# Nanobody mutations at the interface with IscA

The target was the iron-binding protein IscA.

Target sequence: MAISMTEAAAQHVRRSLDGRGKGDGIRLGVRTTGCSGLAYVLEFVDEISEDDQVFESHGEKVIIDPKSLAYLDGTELDFVKEGLNEGFKFNNPNVRGECGCGESFNV

Starting nanobody, numbered sequentially along the chain: EVQLVESGGGLVQAGGSLRLFCAASGFAVSDVIMAWLRQAPGKRREWVALIKPEGRTSYADSVKDRFTISRDNAKNTVSLQMNSLKPEDTAIYFCARITPDEPVLWGQGTQVTVSS

Folding the sequences together gives this model.
């Protein structure tokens, strides 16, 4: 499976979609940054397009376009709590470095 | 002129093998991510395989261990060796160039039909 989620991430996605009252899953993507690297993009998906790739983990869908998949192949989306903070974590085996700002990665 | 031309498609019996070729012009296949995707009738286009500039490859689970992507830098081509073919592999196969800053460049596709 090229893209996956942990059970923790899937549960968080399910709670978020329930709170929205709509949506087919979560989109995982990349965009270029000013640090000459890539940044992760997450957004909830209301419609899945013909070119989207869809991966299912623990009953929830991750949606990704072909371009983003080329850079994120093998990535596991996790959701973690660290003290009072919580958020998604990206376990991406393609990463070769991160920007000093901590918001970008290189592949 | 930048373009991709697929070839090598055809009709093959289940259990057989077929090799697809993608000839690139206007750029070097070794400088970018090259990929194969496929689309069966009535289905979304499905990711099949890729090869990165450093030579690392990745495959969809449905084709792993049966398909092999490779690159010939001298001929500026990418190929897809398809072994142990199944009727489920029937599709139009597209070659693609992927870069961070440009839209995906697609070929026109080549038909592969696997008969039972």
């Amino acid at each position: 499976m090229a893209i996956s989620m942990t059970e923790a991430a899937a549960q968080h996605v399910r709670r978020s979609l329930d709170g929205r009252g709509k949506g087919d899953g979560i989109r995982l993507g990349v965009r270029t940054t000013g640090c000459s690297g890539l940044a992760y993009v997450l957004e909830f998906v209301d419609e899945i397009s013909e070119d989207d790739q869809v991966f299912e983990s623990h009953g929830e869908k991750v949606i990704i376009d072909p371009k983003s998949l080329a850079y994120l192949d093998g990535t596991e989306l996790d959701f973690v709590k660290e003290g009072l903070n919580e958020g998604f974590k990206f376990n991406n085996p393609n990463v070769r470095g991160e920007c000093g700002c901590g918001e970008s990665f290189n592949v | 002129e930048v373009q991709l031309v697929e070839s090598g498609g055809g009709l093959v019996q289940a259990g057989g093998s077929l090799r697809l070729f993608c000839a690139a012009s206007g750029f070097a296949v070794s400088d970018v991510i090259m990929a194969w995707l496929r689309q069966a009738p009535g289905k979304r286009r499905e990711w099949v395989a890729l090869i990165k500039p450093e030579g690392r490859t990745s495959y969809a689970d449905s084709v792993k261990d049966r398909f092999t992507i490779s690159r010939d830098n001298a001929k500026n081509t990418v190929s897809l060796q398809m072994n142990s073919l199944k009727p489920e592999d029937t599709a139009i196969y597209f070659c693609a160039r992927i870069t961070p800053d440009e839209p995906v460049l697609w070929g026109q596709g080549t038909q592969v039909t696997v008969s039972s």

The structures and binding effects described here were computed rather than measured, and are best read as plausible estimates.

## The CDR loops

The first variant carried R56→H + E102→Y. In the nanobody's CDR2, R56 had hydrogen-bonded to target N94, while in CDR3 the backbone of E102 had bonded to target K67. Predicted affinity was essentially unchanged, and the starting sequence remained the working design. H56 made no lasting contact, but Y102 kept the backbone bond, which requires no particular side chain.

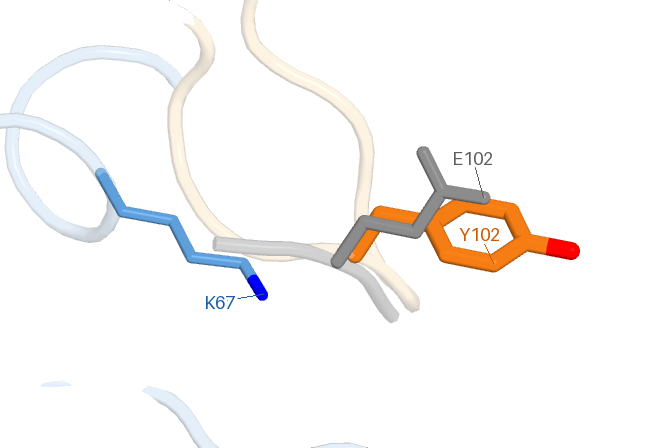
E102→Y beside target K67, with the old side chain in gray, the new one in orange and target residues in blue. Here and below, any dashes link polar atoms that lie close in one sampled model; the text counts only contacts that most of the models share.

Next came E54→D + P100→L + V104→I. E54 in CDR2 had no stable contact. In CDR3, P100 lay against target Y71 and bonded through its backbone to target K67, which V104 also touched. The modelled interaction got stronger, and this became the working design. D54 formed a salt bridge with target R96, L100 added contact with target L38 and a backbone bond to Y71, and I104 extended to target P66. The larger aliphatic side chains may have covered more nonpolar surface, although no single mutation could be credited.

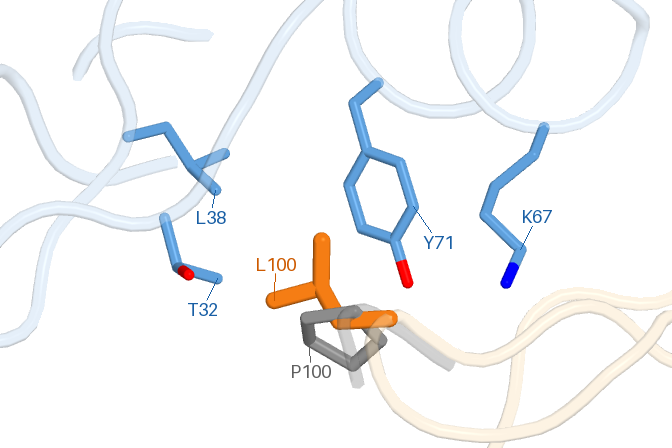
P100→L among target T32, L38, K67 and Y71.

L50→A + L100→Y + I104→Y altered the CDR2 leucine resting on target A70 and both newly installed CDR3 residues. The variant came out far behind in the prediction and was discarded. No reliable binding arrangement emerged, so it was unclear whether the smaller alanine or the bulkier tyrosines were responsible.

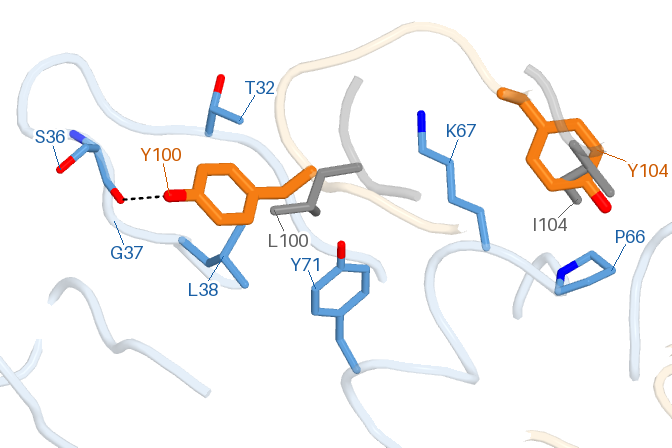
L100→Y + I104→Y near target L38, P66, K67 and Y71.

A28→T changed a CDR1 residue with no persistent target contact. The prediction hardly moved, and the mutation was not kept. Threonine also stayed clear of the target, which probably explained the lack of effect.

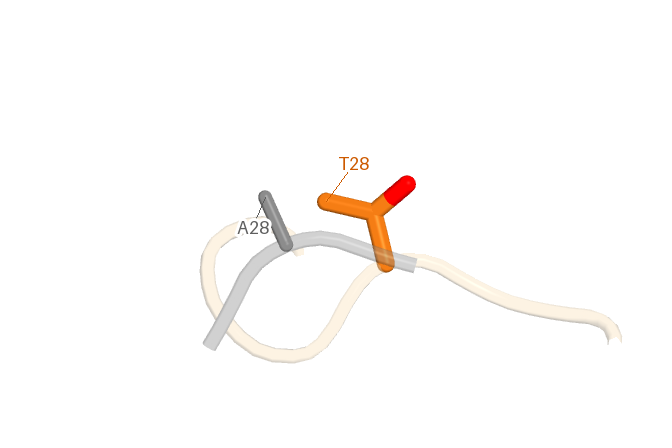
A28→T, with no target residue near enough to draw.

In I33→L + L100→S, the CDR1 isoleucine had lain against target A70 and Y71, and the CDR3 leucine against target L38 and Y71. Predicted affinity fell, leaving the working design as it was. L33 touched only A70, and S100 kept its backbone bonds but lost its packing. Both mutations removed nonpolar contact with Y71, so either could have contributed.

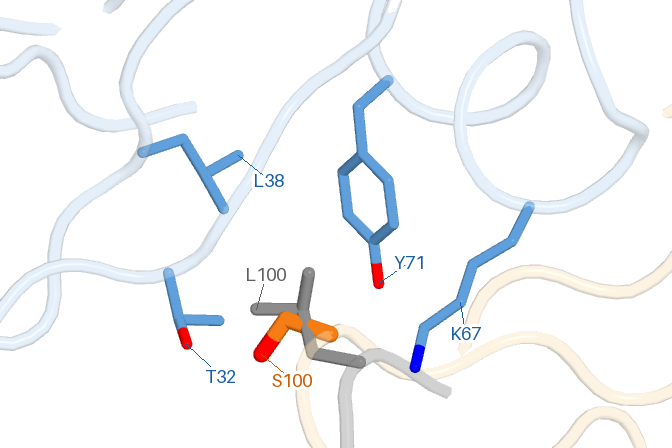
L100→S near target T32, L38, K67 and Y71.

## CDR3 beside target K67 and Y71

D54→Q + T99→K replaced the aspartate paired with target R96 and a threonine whose backbone bonded to target K67. This variant came out ahead in the prediction and became the working design. Q54 had no stable contact and K99 only grazed K67 and Y71, so their own contacts did not explain the gain. Binder L100, however, exchanged target L38 for V30 and R31, suggesting that the loop had settled differently.

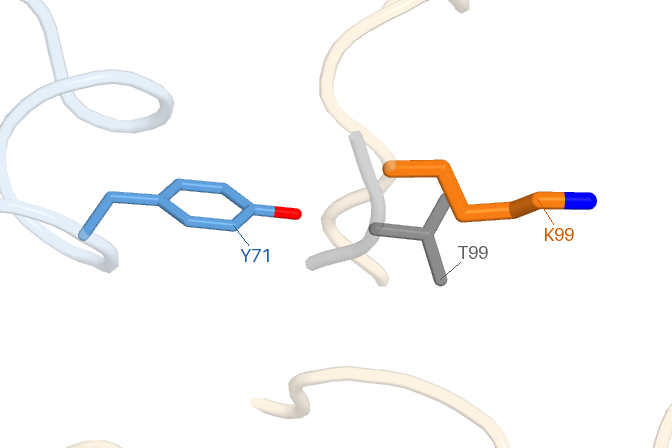
T99→K beside target Y71.

E102→Y was then tested alone, at the residue whose backbone still bonded to target K67. The modelled interaction got much weaker, and glutamate was retained. Y102 scarcely reached K67 and the nanobody shifted, with framework L37 leaving target P66 and framework R44 losing target E50 and D52. Because the same tyrosine had been tolerated alongside R56→H, its effect apparently depended on the surrounding sequence.

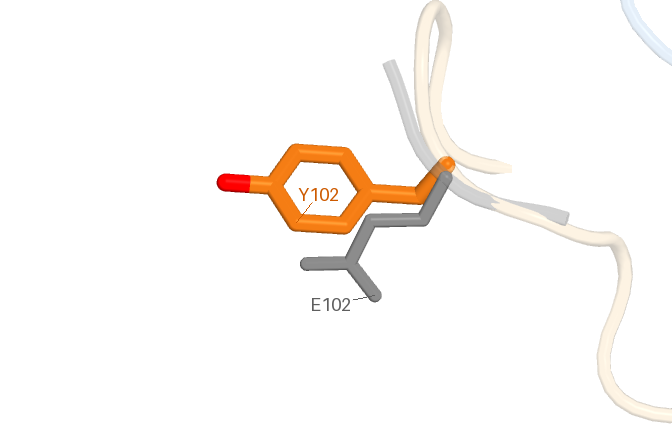
E102→Y, with no target residue close enough to be shown.

L100→P restored the original proline in place of a leucine that now touched target V30, R31, T32 and Y71. Predicted affinity dropped, so leucine stayed. Proline preserved the contacts with T32 and Y71 and the backbone bond to K67, but missed V30 and R31. Leucine's longer reach was the likely advantage.

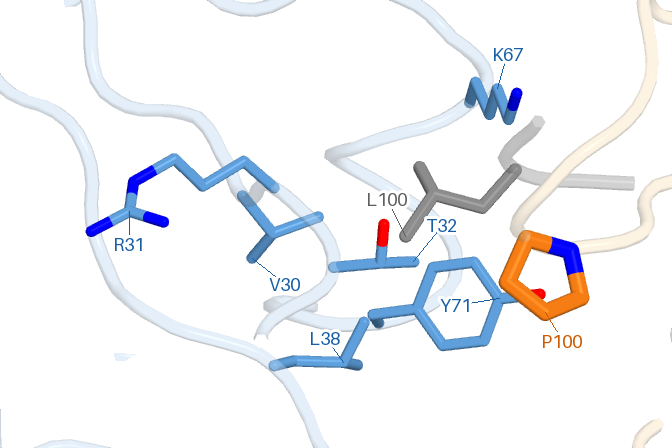
L100→P among target V30, R31, T32 and Y71.

## CDR2 against the target helix

L50→F enlarged the residue resting on target A70. Predicted affinity rose, and phenylalanine was adopted into the working design. Its ring touched target L69 as well as A70, probably covering this nonpolar face of the helix more fully.

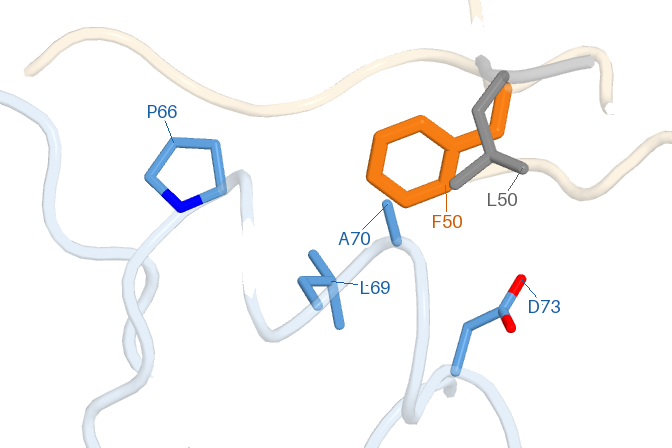
L50→F near target P66, L69, A70 and D73.

K52→Y replaced a lysine that at this stage bonded to the backbone of target A70 and formed a salt bridge with target D73. The variant finished far behind in the prediction and was set aside. Tyrosine kept the A70 bond and lay against A70 and target N94, but had no charge to offer D73. Framework contacts with target P66, I48 and E50 were also disrupted, suggesting that the charge pair had helped hold the nanobody in place.

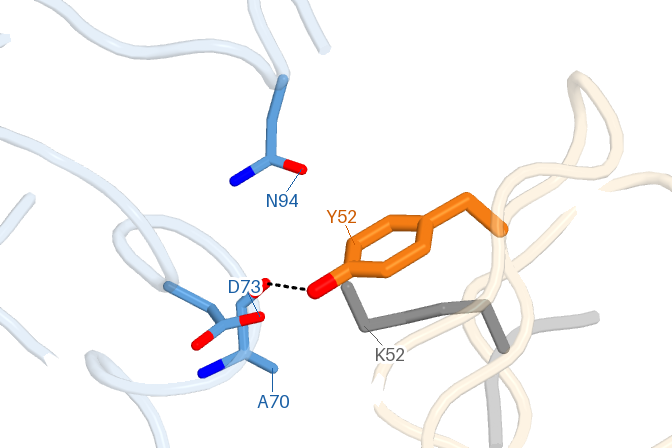
K52→Y near target A70, D73 and N94.

I33→P + F50→W changed neighbors on the helix, where I33 touched target A70 and Y71 and F50 touched target L69 and A70. Predicted affinity fell sharply, and neither mutation was kept. The complex had no dependable modelled arrangement. Proline might have distorted the backbone or tryptophan crowded the helix, but the two could not be separated.

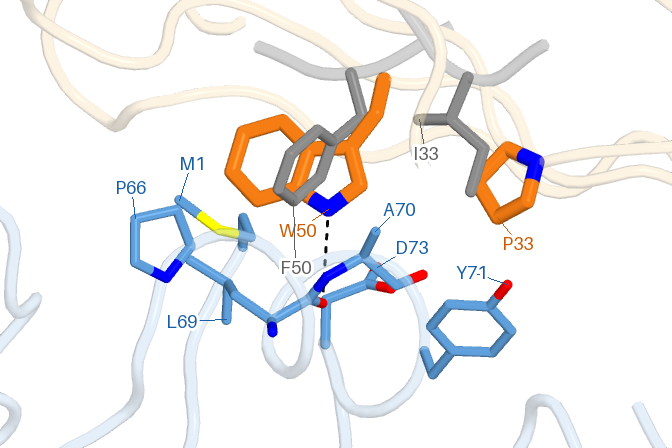
I33→P + F50→W near target L69, A70 and Y71.

## Side chains around target K67 to D73

In I98→W + L100→A, the CDR3 isoleucine had rested on target K67 and A70, and the leucine on target V30, T32 and Y71. The modelled interaction became far weaker, and the working design stood. The binding position was too uncertain to interpret, though excess bulk at 98 and lost packing at 100 were both plausible causes.

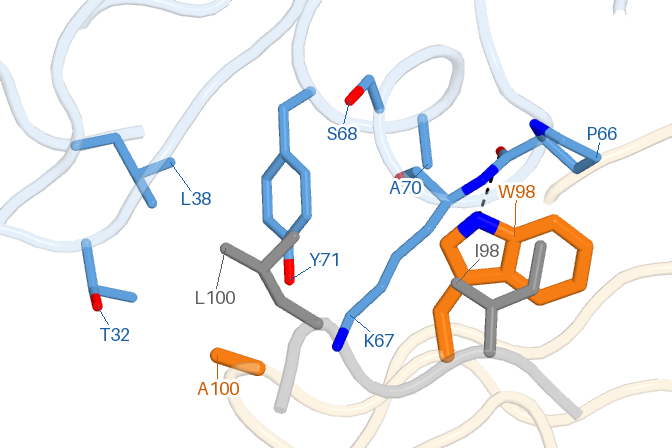
I98→W + L100→A near target T32, K67, A70 and Y71.

I33→M + F50→W + L100→V changed three nonpolar residues that together covered target V30, T32 and L69 to Y71. This variant came out well behind in the prediction and was dropped. All three replacements kept their partners, and V100 added target R31 and L38. Binder K52, however, lost its links to target A70 and D73. The new shapes may have displaced CDR2, at a cost that the extra packing did not repay.

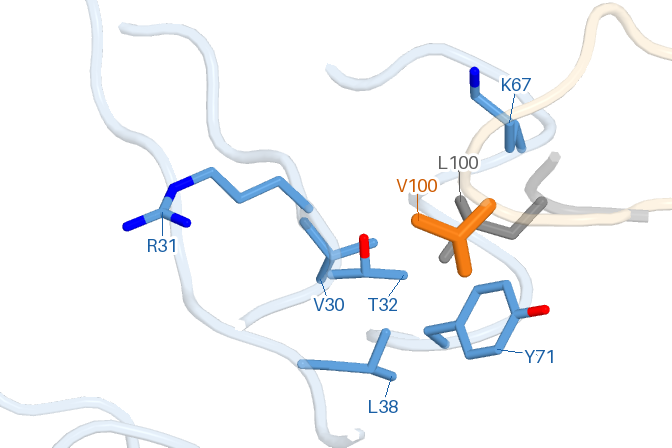
L100→V among target V30, R31, T32, L38 and Y71.

I98→D put a charge in place of the isoleucine lying on target K67 and A70. Predicted affinity declined steeply, so isoleucine remained. Aspartate touched K67 without forming a salt bridge and lost A70, while binder F50 left target L69 and binder K52 lost its pairing with target D73. Despite the nearby lysine, this site appeared to call for a hydrocarbon side chain, as a carboxylate is costly to shield from water.

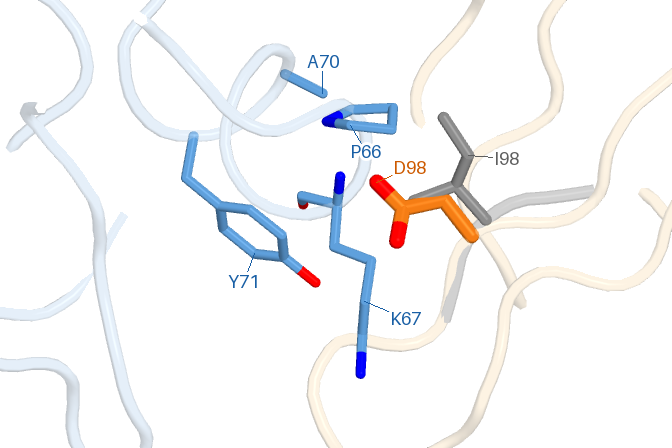
I98→D near target P66, K67, A70 and Y71.

L100→M + I104→T replaced the leucine on target V30, T32 and Y71 and the isoleucine on target P66 and K67. The modelled interaction weakened greatly, and the pair was rejected. M100 touched V30, L38 and Y71 but lost the backbone bond to K67. The smaller, more polar T104 made no stable contact, and framework Q39 lost its bond to target E50. A looser hold around K67 was a likely cause, to which either mutation could have contributed.

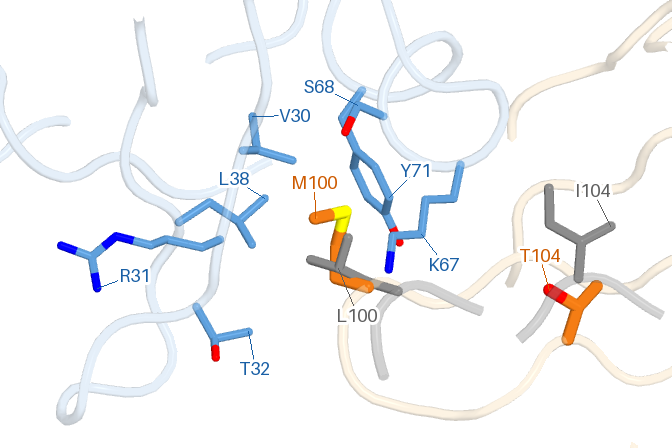
L100→M + I104→T near target V30, L38, K67 and Y71.

F50→L + K52→R + S58→G altered CDR2, where F50 covered target L69 and A70, K52 engaged A70 and D73, and S58 hydrogen-bonded to D73. The prediction placed this variant far behind the working design, which was retained. R52 reproduced the lysine's interactions, but L50 no longer reached L69 and G58 hardly touched D73. The return to leucine probably explained part of the decline, given the earlier comparison at 50, and the missing serine hydroxyl may have added to it.

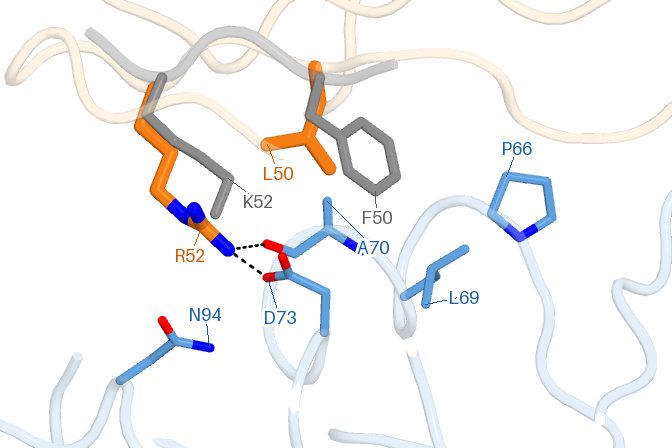
F50→L + K52→R near target L69, A70, D73 and N94.

## What IscA wants from a binder

The best design carried L50→F + E54→Q + T99→K + P100→L + V104→I. It came out far ahead of the start in the prediction, with moderate confidence in its modelled interface.

Final sequence: EVQLVESGGGLVQAGGSLRLFCAASGFAVSDVIMAWLRQAPGKRREWVAFIKPQGRTSYADSVKDRFTISRDNAKNTVSLQMNSLKPEDTAIYFCARIKLDEPILWGQGTQVTVSS

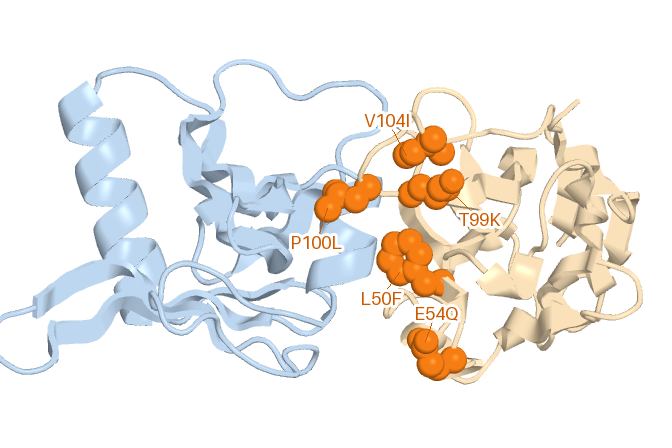
The final complex, with IscA in pale blue, the nanobody in pale orange and the side chains that differ from the start as orange spheres.

The predictions favored nonpolar coverage of the target helix from P66 to Y71. Single mutations supported phenylalanine over leucine at binder position 50, isoleucine over aspartate at 98, and leucine over proline at 100, where the side chain reached target V30 and T32. Isoleucines at 33 and 104 completed this surface, although they were varied only in combination.

Beside that patch, the predictions favored a positive charge at binder position 52, facing target D73, which binder S58 also engaged. E102 was the safer choice near target K67. The framework was never mutated, but it supplied further contacts: Q39, R44, R45 and W47 held the target stretch from I48 to Q53, and L37 lay on target P66.

The changes to avoid, by these predictions, were a carboxylate at binder position 98, proline at 100, and tyrosine at 52 or, in the later background, at 102. Combinations that placed tryptophan at 50 or 98, or small or polar residues at 100 or 104, also fared poorly, though the individual causes remained unresolved.